# Reshaping a minibinder around an isoleucine of Protein yippee-like

An isoleucine on a loop of the eukaryotic Protein yippee-like is the centre of this binding site. In the starting model, a 72-residue minibinder gathers hydrophobic side chains around it. Every structure and every verdict on binding here comes from computation, with no experimental measurement behind it.

Target sequence: MEDLVGPRLYSCFNCRNHVSLHDDIISKAFQGRNGRAFLFSHAMNISVGPKEDRHLITGLHTVADIYCGDCREVLGWKYVRAYEASQKYKEGKFIFEKAKIVKENW

Starting binder: MSRVARILLRLFLKKGYSEKQFYETLKWLDKKYGLSEETIKIGVPNNPPEYMAAFKNFMKLFKEFEKEKANQ

Predicted complex (target, then binder):
Amino acid sequence: MEDLVGPRLYSCFNCRNHVSLHDDIISKAFQGRNGRAFLFSHAMNISVGPKEDRHLITGLHTVADIYCGDCREVLGWKYVRAYEASQKYKEGKFIFEKAKIVKENW
Amino acid sequence: MSRVARILLRLFLKKGYSEKQFYETLKWLDKKYGLSEETIKIGVPNNPPEYMAAFKNFMKLFKEFEKEKANQ
Repeated sequence: MEDLVGPRLYSCFNCRNHVSLHDDIISKAFQGRNGRAFLFSHAMNISVGPKEDRHLITGLHTVADIYCGDCREVLGWKYVRAYEASQKYKEGKFIFEKAKIVKENW
Repeated sequence: MSRVARILLRLFLKKGYSEKQFYETLKWLDKKYGLSEETIKIGVPNNPPEYMAAFKNFMKLFKEFEKEKANQ
């Protein structure tokens, strides 16, 4: 029984590749391009795209899109650097857009 | 209008600026940085400290816009 209970997962919407864990959620309060987005401390089975600077309303950030490692669907972005002190808590963290992930093993 | 945009407008008006100035600033932000009424919400979590961080930066950008106009 216990050996069959794994962690609660999120998977790529398109191909069901496992990309993050429910337990790694830092915040569910974010917004992405396609609705709600979740901030995660870790990601798995993803590729990090080119770094780019974005002028967000909260200040300048360096971000990189993140892609599903299997199907290459864009799933969100990584915060590489935040230039405002109040935003530094995002550095090294991952946004997954809720519309791009599905619950698995719940 | 997004919740972020509504909050920014309210705070901007409370500072004594006009609604016309607000929308002119947004048009400039959209052209310069891609920050439209619909995209301004991206990456802003729903909490008061983050809205105040957005407003602080919005005011810095507004002052930049005003300087650009004065230099024309």

That isoleucine is target I57. Binder L8 in helix 1, L35 and I40 in the long loop, and A54 and F58 in helix 3 all lie against it. Binder N57 hydrogen-bonds to its backbone and touches target T58, while binder Y33 rests on target H55.

Further along the binder loop, I42 meets target R33 and W77, and P45 covers target A29 and F30. Binder G43 and N46 form backbone-to-backbone hydrogen bonds with target Q31 and A29, respectively. From helix 3, binder E50 hydrogen-bonds to target Q87 and Y89 and forms a salt bridge with K90, and binder K60 pairs with target E84.

Each step mutates the parent sequence, meaning the best design so far, and is compared with it. Mutations always refer to the binder. They come in pairs, so a result belongs to the pair and any explanation is an inference.

## Step 1: L35F/N57D

With L35F/N57D, predicted binding is much weaker, and the binder has no reliable placement. In the parent, L35 sits against target L56 and I57, where a rigid phenyl ring may not fit. Aspartate at binder position 57 loses asparagine's ability to donate a side-chain hydrogen bond and puts a charge beside target I57. The starting design remains the parent.

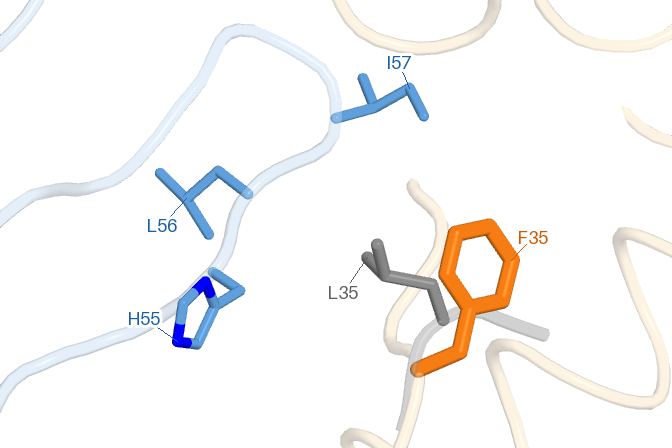
L35F, overlaid on the parent's pose, near target H55, L56 and I57, with the old side chain gray, the new one orange and target residues blue. These views use one predicted model apiece and draw its polar contacts as dashes; only those that persist from model to model count as bonds in the text.

## Step 2: L8F/A54V

L8F/A54V scores far below the parent. Both original residues touch target I57, and the variant's position is too uncertain to assign new contacts. Each replacement adds bulk around the same isoleucine, so crowding is plausible. Valine, branched at its beta carbon, also suits a helix less well than alanine.

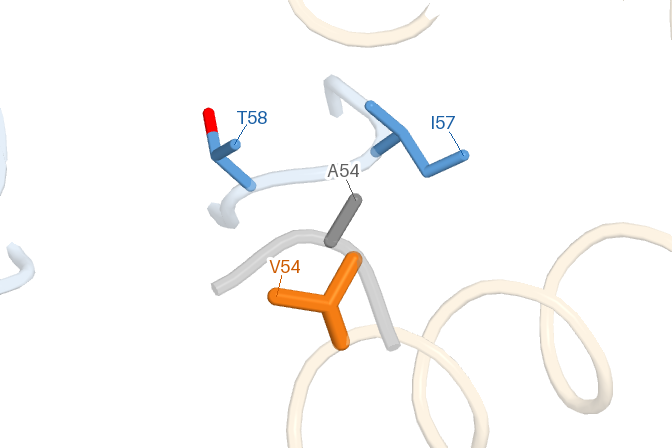
A54V beside target I57 and T58.

## Step 3: L35Q/E50R

L35Q/E50R is predicted to weaken binding sharply, leaving no dependable model of the complex. Glutamine brings a polar amide to the hydrophobic contact with target L56 and I57. Arginine reverses the charge that paired binder E50 with target K90, probably turning attraction into repulsion.

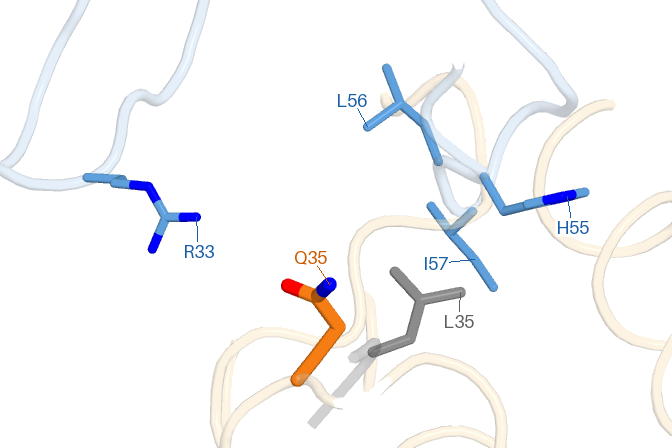
L35Q, overlaid on the parent's pose, with target R33, H55, L56 and I57.

## Step 4: L8P/A53L

L8P/A53L underperforms badly in silico, and its docking is unresolved. Proline lacks a backbone NH and may distort helix 1 where L8 reaches target I57. Binder A53 only grazes target I57, T58, S86 and Q87, but a light contact does not guarantee room for leucine.

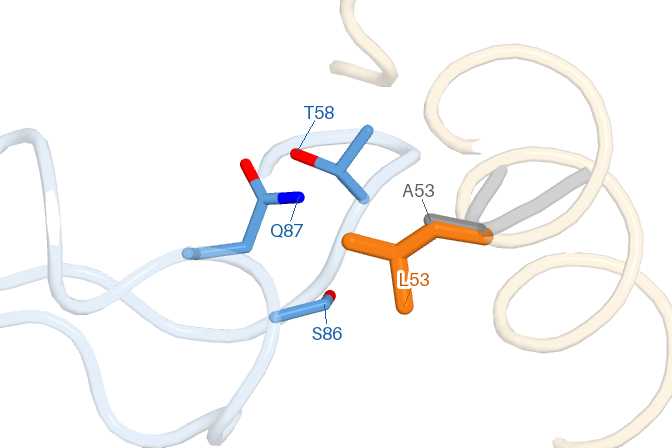
A53L, overlaid on the parent's pose, facing target T58, S86 and Q87.

## Step 5: N46D/E50R

Predicted binding falls steeply with N46D/E50R, and no trustworthy pose emerges. Binder N46 bonds to target A29 through its backbone, which aspartate could also do. Suspicion therefore falls on E50R, shared with step 3, which replaces the partner of target Q87, Y89 and K90 with a long, positive side chain.

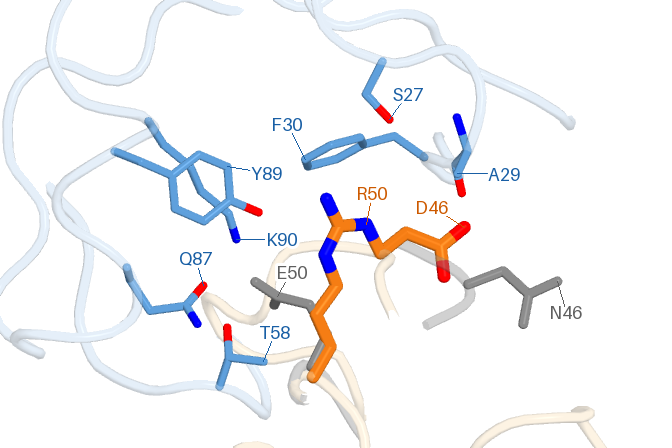
N46D/E50R, overlaid on the parent's pose, among target residues including A29, Q87, Y89 and K90.

## Step 6: K41S/A54M

K41S/A54M scores below the parent. Binder K41 brushes target Q31 and G32, whereas serine reaches only Q31. Methionine keeps alanine's contact with target I57, so the extra bulk can be placed but finds no new partner. These small contact changes do not clearly explain the decline.

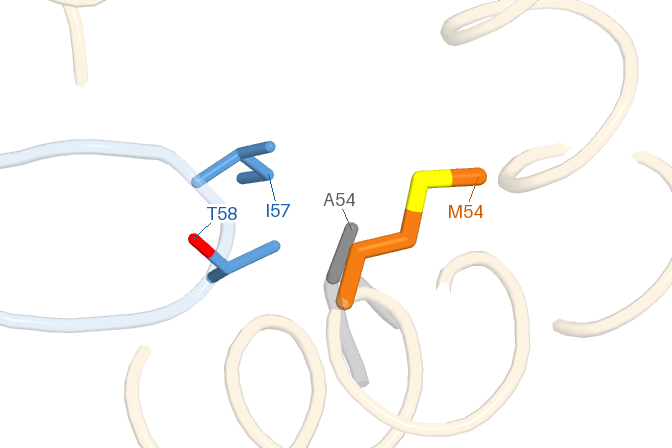
A54M next to target I57 and T58.

## Step 7: L35F/A54T

L35F/A54T is predicted to bind far more weakly, with no settled position on the target. Phenylalanine again replaces the leucine against target L56 and I57, while threonine brings a hydroxyl and a beta branch to alanine's nonpolar contact. Both mutations may disturb the fit around that isoleucine.

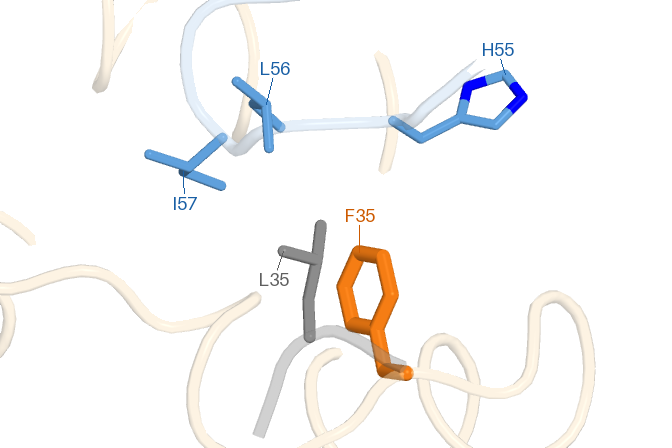
L35F, overlaid on the parent's pose, alongside target H55, L56 and I57.

## Step 8: G43W/F58Y

G43W/F58Y scores far lower than the parent and cannot be placed with confidence. The backbone of binder G43 hydrogen-bonds to target Q31 and K90, a close approach that tryptophan probably obstructs. Tyrosine adds a hydroxyl to the ring lying against target I57, which could be costly if buried without a partner.

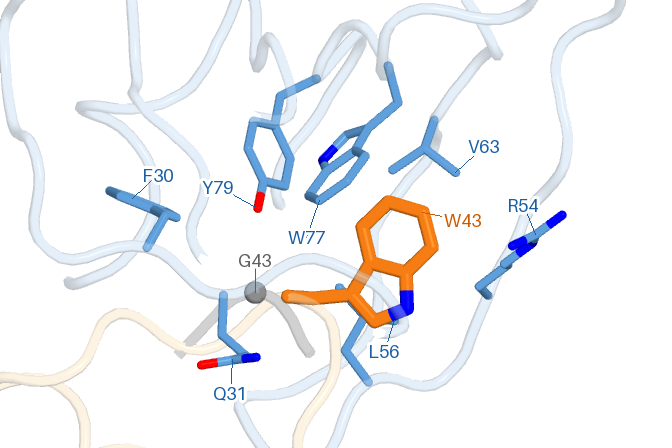
G43W among target residues including F30, Q31, W77 and Y79.

## Step 9: Y33H/V44L

For Y33H/V44L, predicted binding is much weaker and the binding mode is uncertain. Histidine offers target H55 a smaller, more polar ring than tyrosine does. Binder V44 lightly touches target A29, F30, Q31, I57 and T58, and leucine's longer reach might displace the loop from this surface.

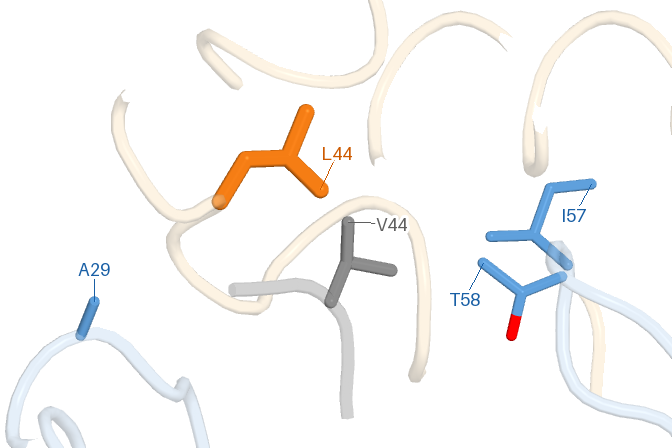
V44L, overlaid on the parent's pose, near target A29, I57 and T58.

## Step 10: Y33F/I42L

Y33F/I42L underperforms the parent in silico. Phenylalanine preserves the contact with target H55. Binder I42 lies against target R33 and W77, but leucine shifts to G32 and R33. Losing the tryptophan's broad nonpolar surface is the likeliest cost, a reminder that isomers can fit differently.

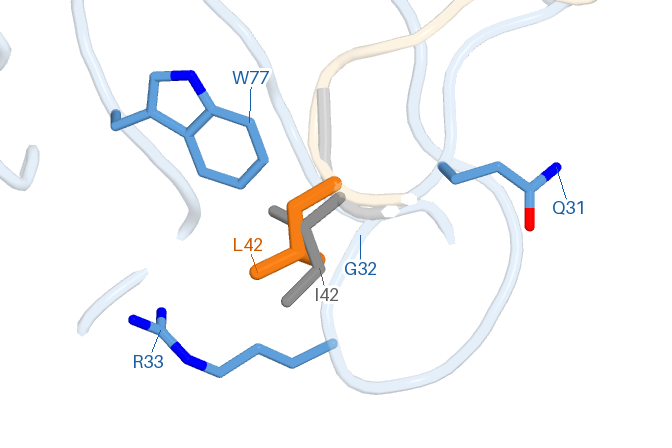
I42L with target Q31, G32, R33 and W77.

## Step 11: I40V/I42K

I40V/I42K is predicted to weaken binding greatly, and the model finds no convincing arrangement. Valine shortens the side chain reaching target I57. Lysine replaces the hydrophobic contact with target W77 and brings a positive charge near target R33. Neither mutation is carried forward.

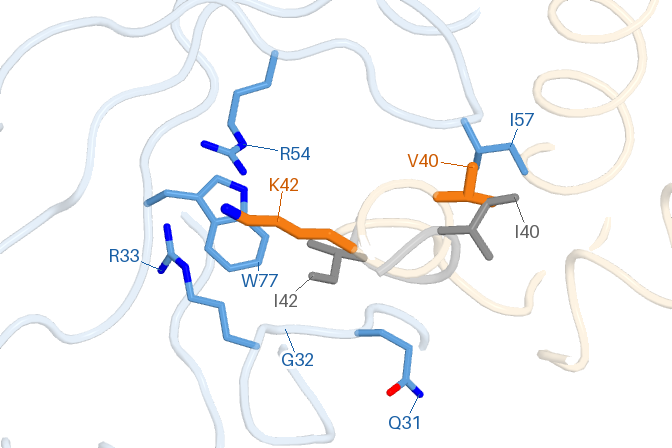
I40V/I42K among target residues including R33, I57 and W77.

## Step 12: I40Y/P45V

I40Y/P45V scores well below the parent, a large drop with no credible pose. Tyrosine may be too large for the space binder I40 occupies beside target I57. Valine replaces the proline over target A29 and F30 with a branched side chain, possibly unsettling the neighbouring backbone bonds.

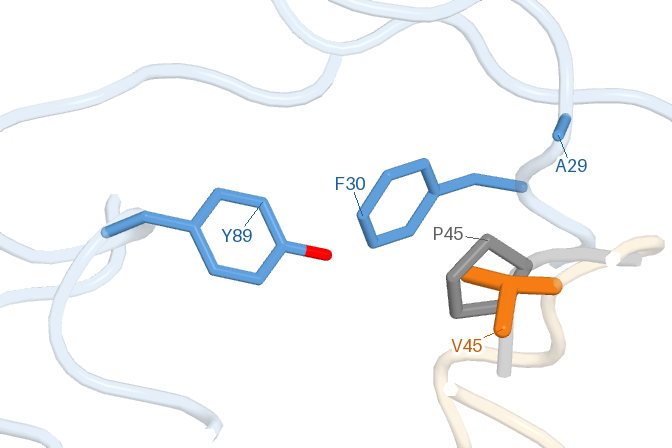
P45V near target A29, F30 and Y89.

## Step 13: Y33F/P45G

With Y33F/P45G, predicted binding is stronger. F33 still rests on target H55, while glycine only skims the A29 and F30 surface that proline covered. The gains lie nearby: binder V44 forms a backbone-to-backbone hydrogen bond with target Q31, the G43 backbone bonds to target Y79, and I42 adds a contact with target G32. Binder L8 loosens from target I57.

Glycine may free the loop to settle closer, trading side-chain contact for backbone bonds. Y33F also appeared in the lower-scoring step 10, which points toward P45G without isolating it. This variant becomes the parent sequence.

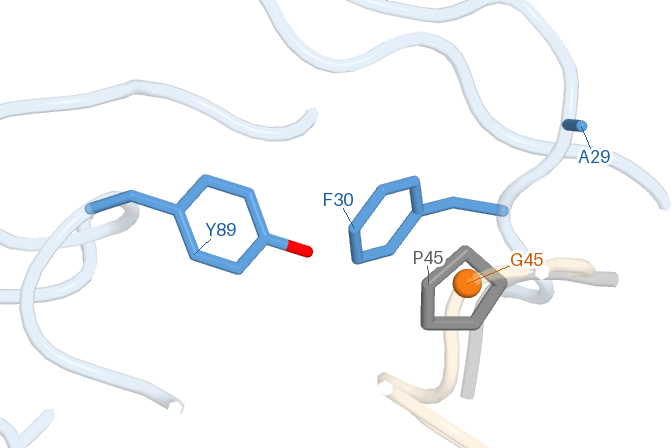
P45G beside target A29, F30 and Y89.

## Step 14: N46D/P49A

N46D/P49A outperforms the new parent in silico. D46 keeps asparagine's backbone bond and contact with target A29, and neither proline nor alanine at position 49 steadily touches the target. Binder V44 loses a contact with target T58. The contacts do not explain the gain, which might come from altered charge or from the start of helix 3.

Aspartate is evidently tolerated here, strengthening the case against E50R in step 5. Both mutations join the parent sequence.

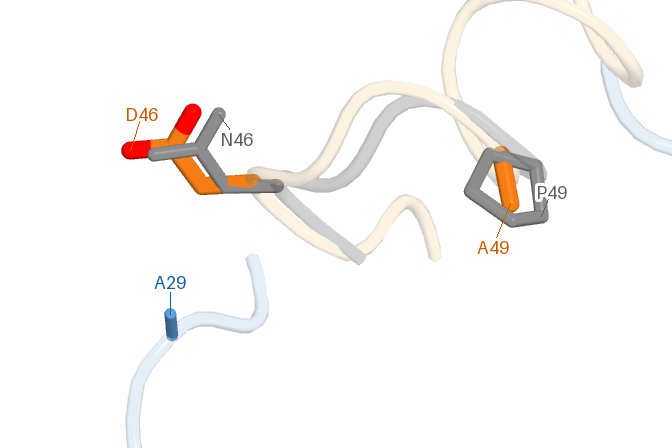
N46D/P49A with target A29.

## Step 15: G45I/K60H

G45I/K60H is predicted to weaken binding. Isoleucine restores close contact with target A29 and F30, but binder D46 no longer nestles against A29. Binder E50 loses its hydrogen bond to target Y89 while gaining contact with T58. K60 by now only brushes target E84, and histidine has no steady partner.

Bulk at position 45 may therefore cost more in neighbouring interactions than it returns. The parent is retained.

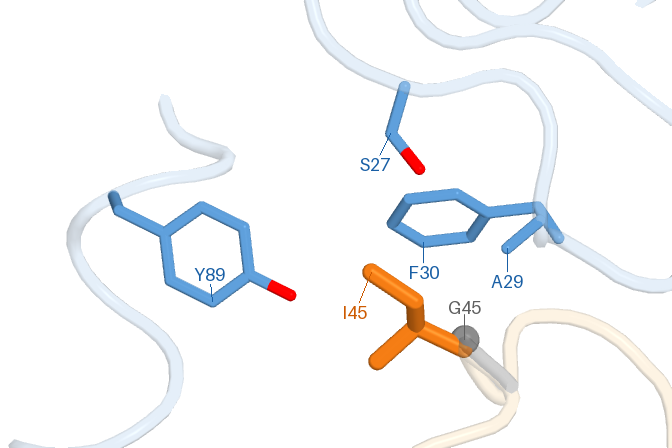
G45I near target S27, A29, F30 and Y89.

## Step 16: L8I/I40M

L8I/I40M scores about level with the parent. I8 firms up the faint contact that L8 has with target I57, flexible M40 preserves isoleucine's contact there, and binder K60 regains its salt bridge with target E84. The added contacts bring no clear predicted benefit, and the parent stays.

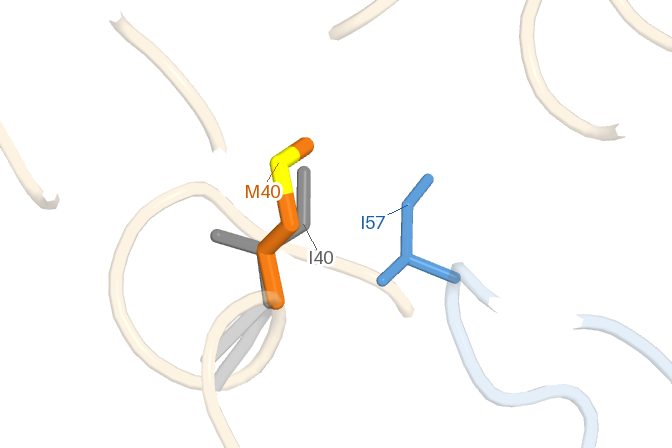
I40M beside target I57.

## The final design

The best design is the step 14 variant, Y33F/P45G/N46D/P49A. It scores far above the start, and its modelled interface is confident.

Final binder: MSRVARILLRLFLKKGYSEKQFYETLKWLDKKFGLSEETIKIGVGDNPAEYMAAFKNFMKLFKEFEKEKANQ

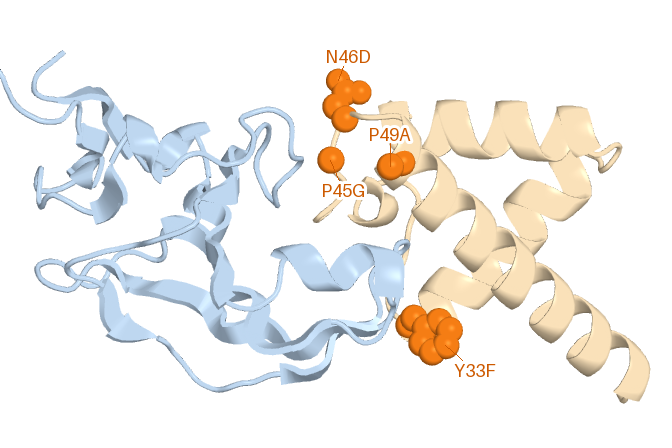
The whole final complex, with the target pale blue, the binder pale orange and side chains that differ from the start as orange spheres.

## What this target wants from a binder

The predictions favor a close hydrophobic fit around target I57, supplied by binder L35, I40, A54 and F58, with N57 bonding to the target backbone. Position 40 appears to accept methionine, and a phenyl ring at 33 suffices against target H55. Aromatic or polar replacements at 35, and larger residues at 54, occur only in lower-scoring pairs.

Along target A29 to R33, the models favor backbone hydrogen bonds from binder G43, V44 and D46, with glycine at 45 and isoleucine at 42 reaching target W77. Glutamate at 50 suits target Q87, Y89 and K90. The K60 salt bridge seems less important, since the best design does without it.

Within the limits of paired mutations, the predictions argue against positive charge at binder positions 42 and 50, bulk at 43 and 45, and proline at 8. They favor side chains that let the loop's backbone lie close to the target.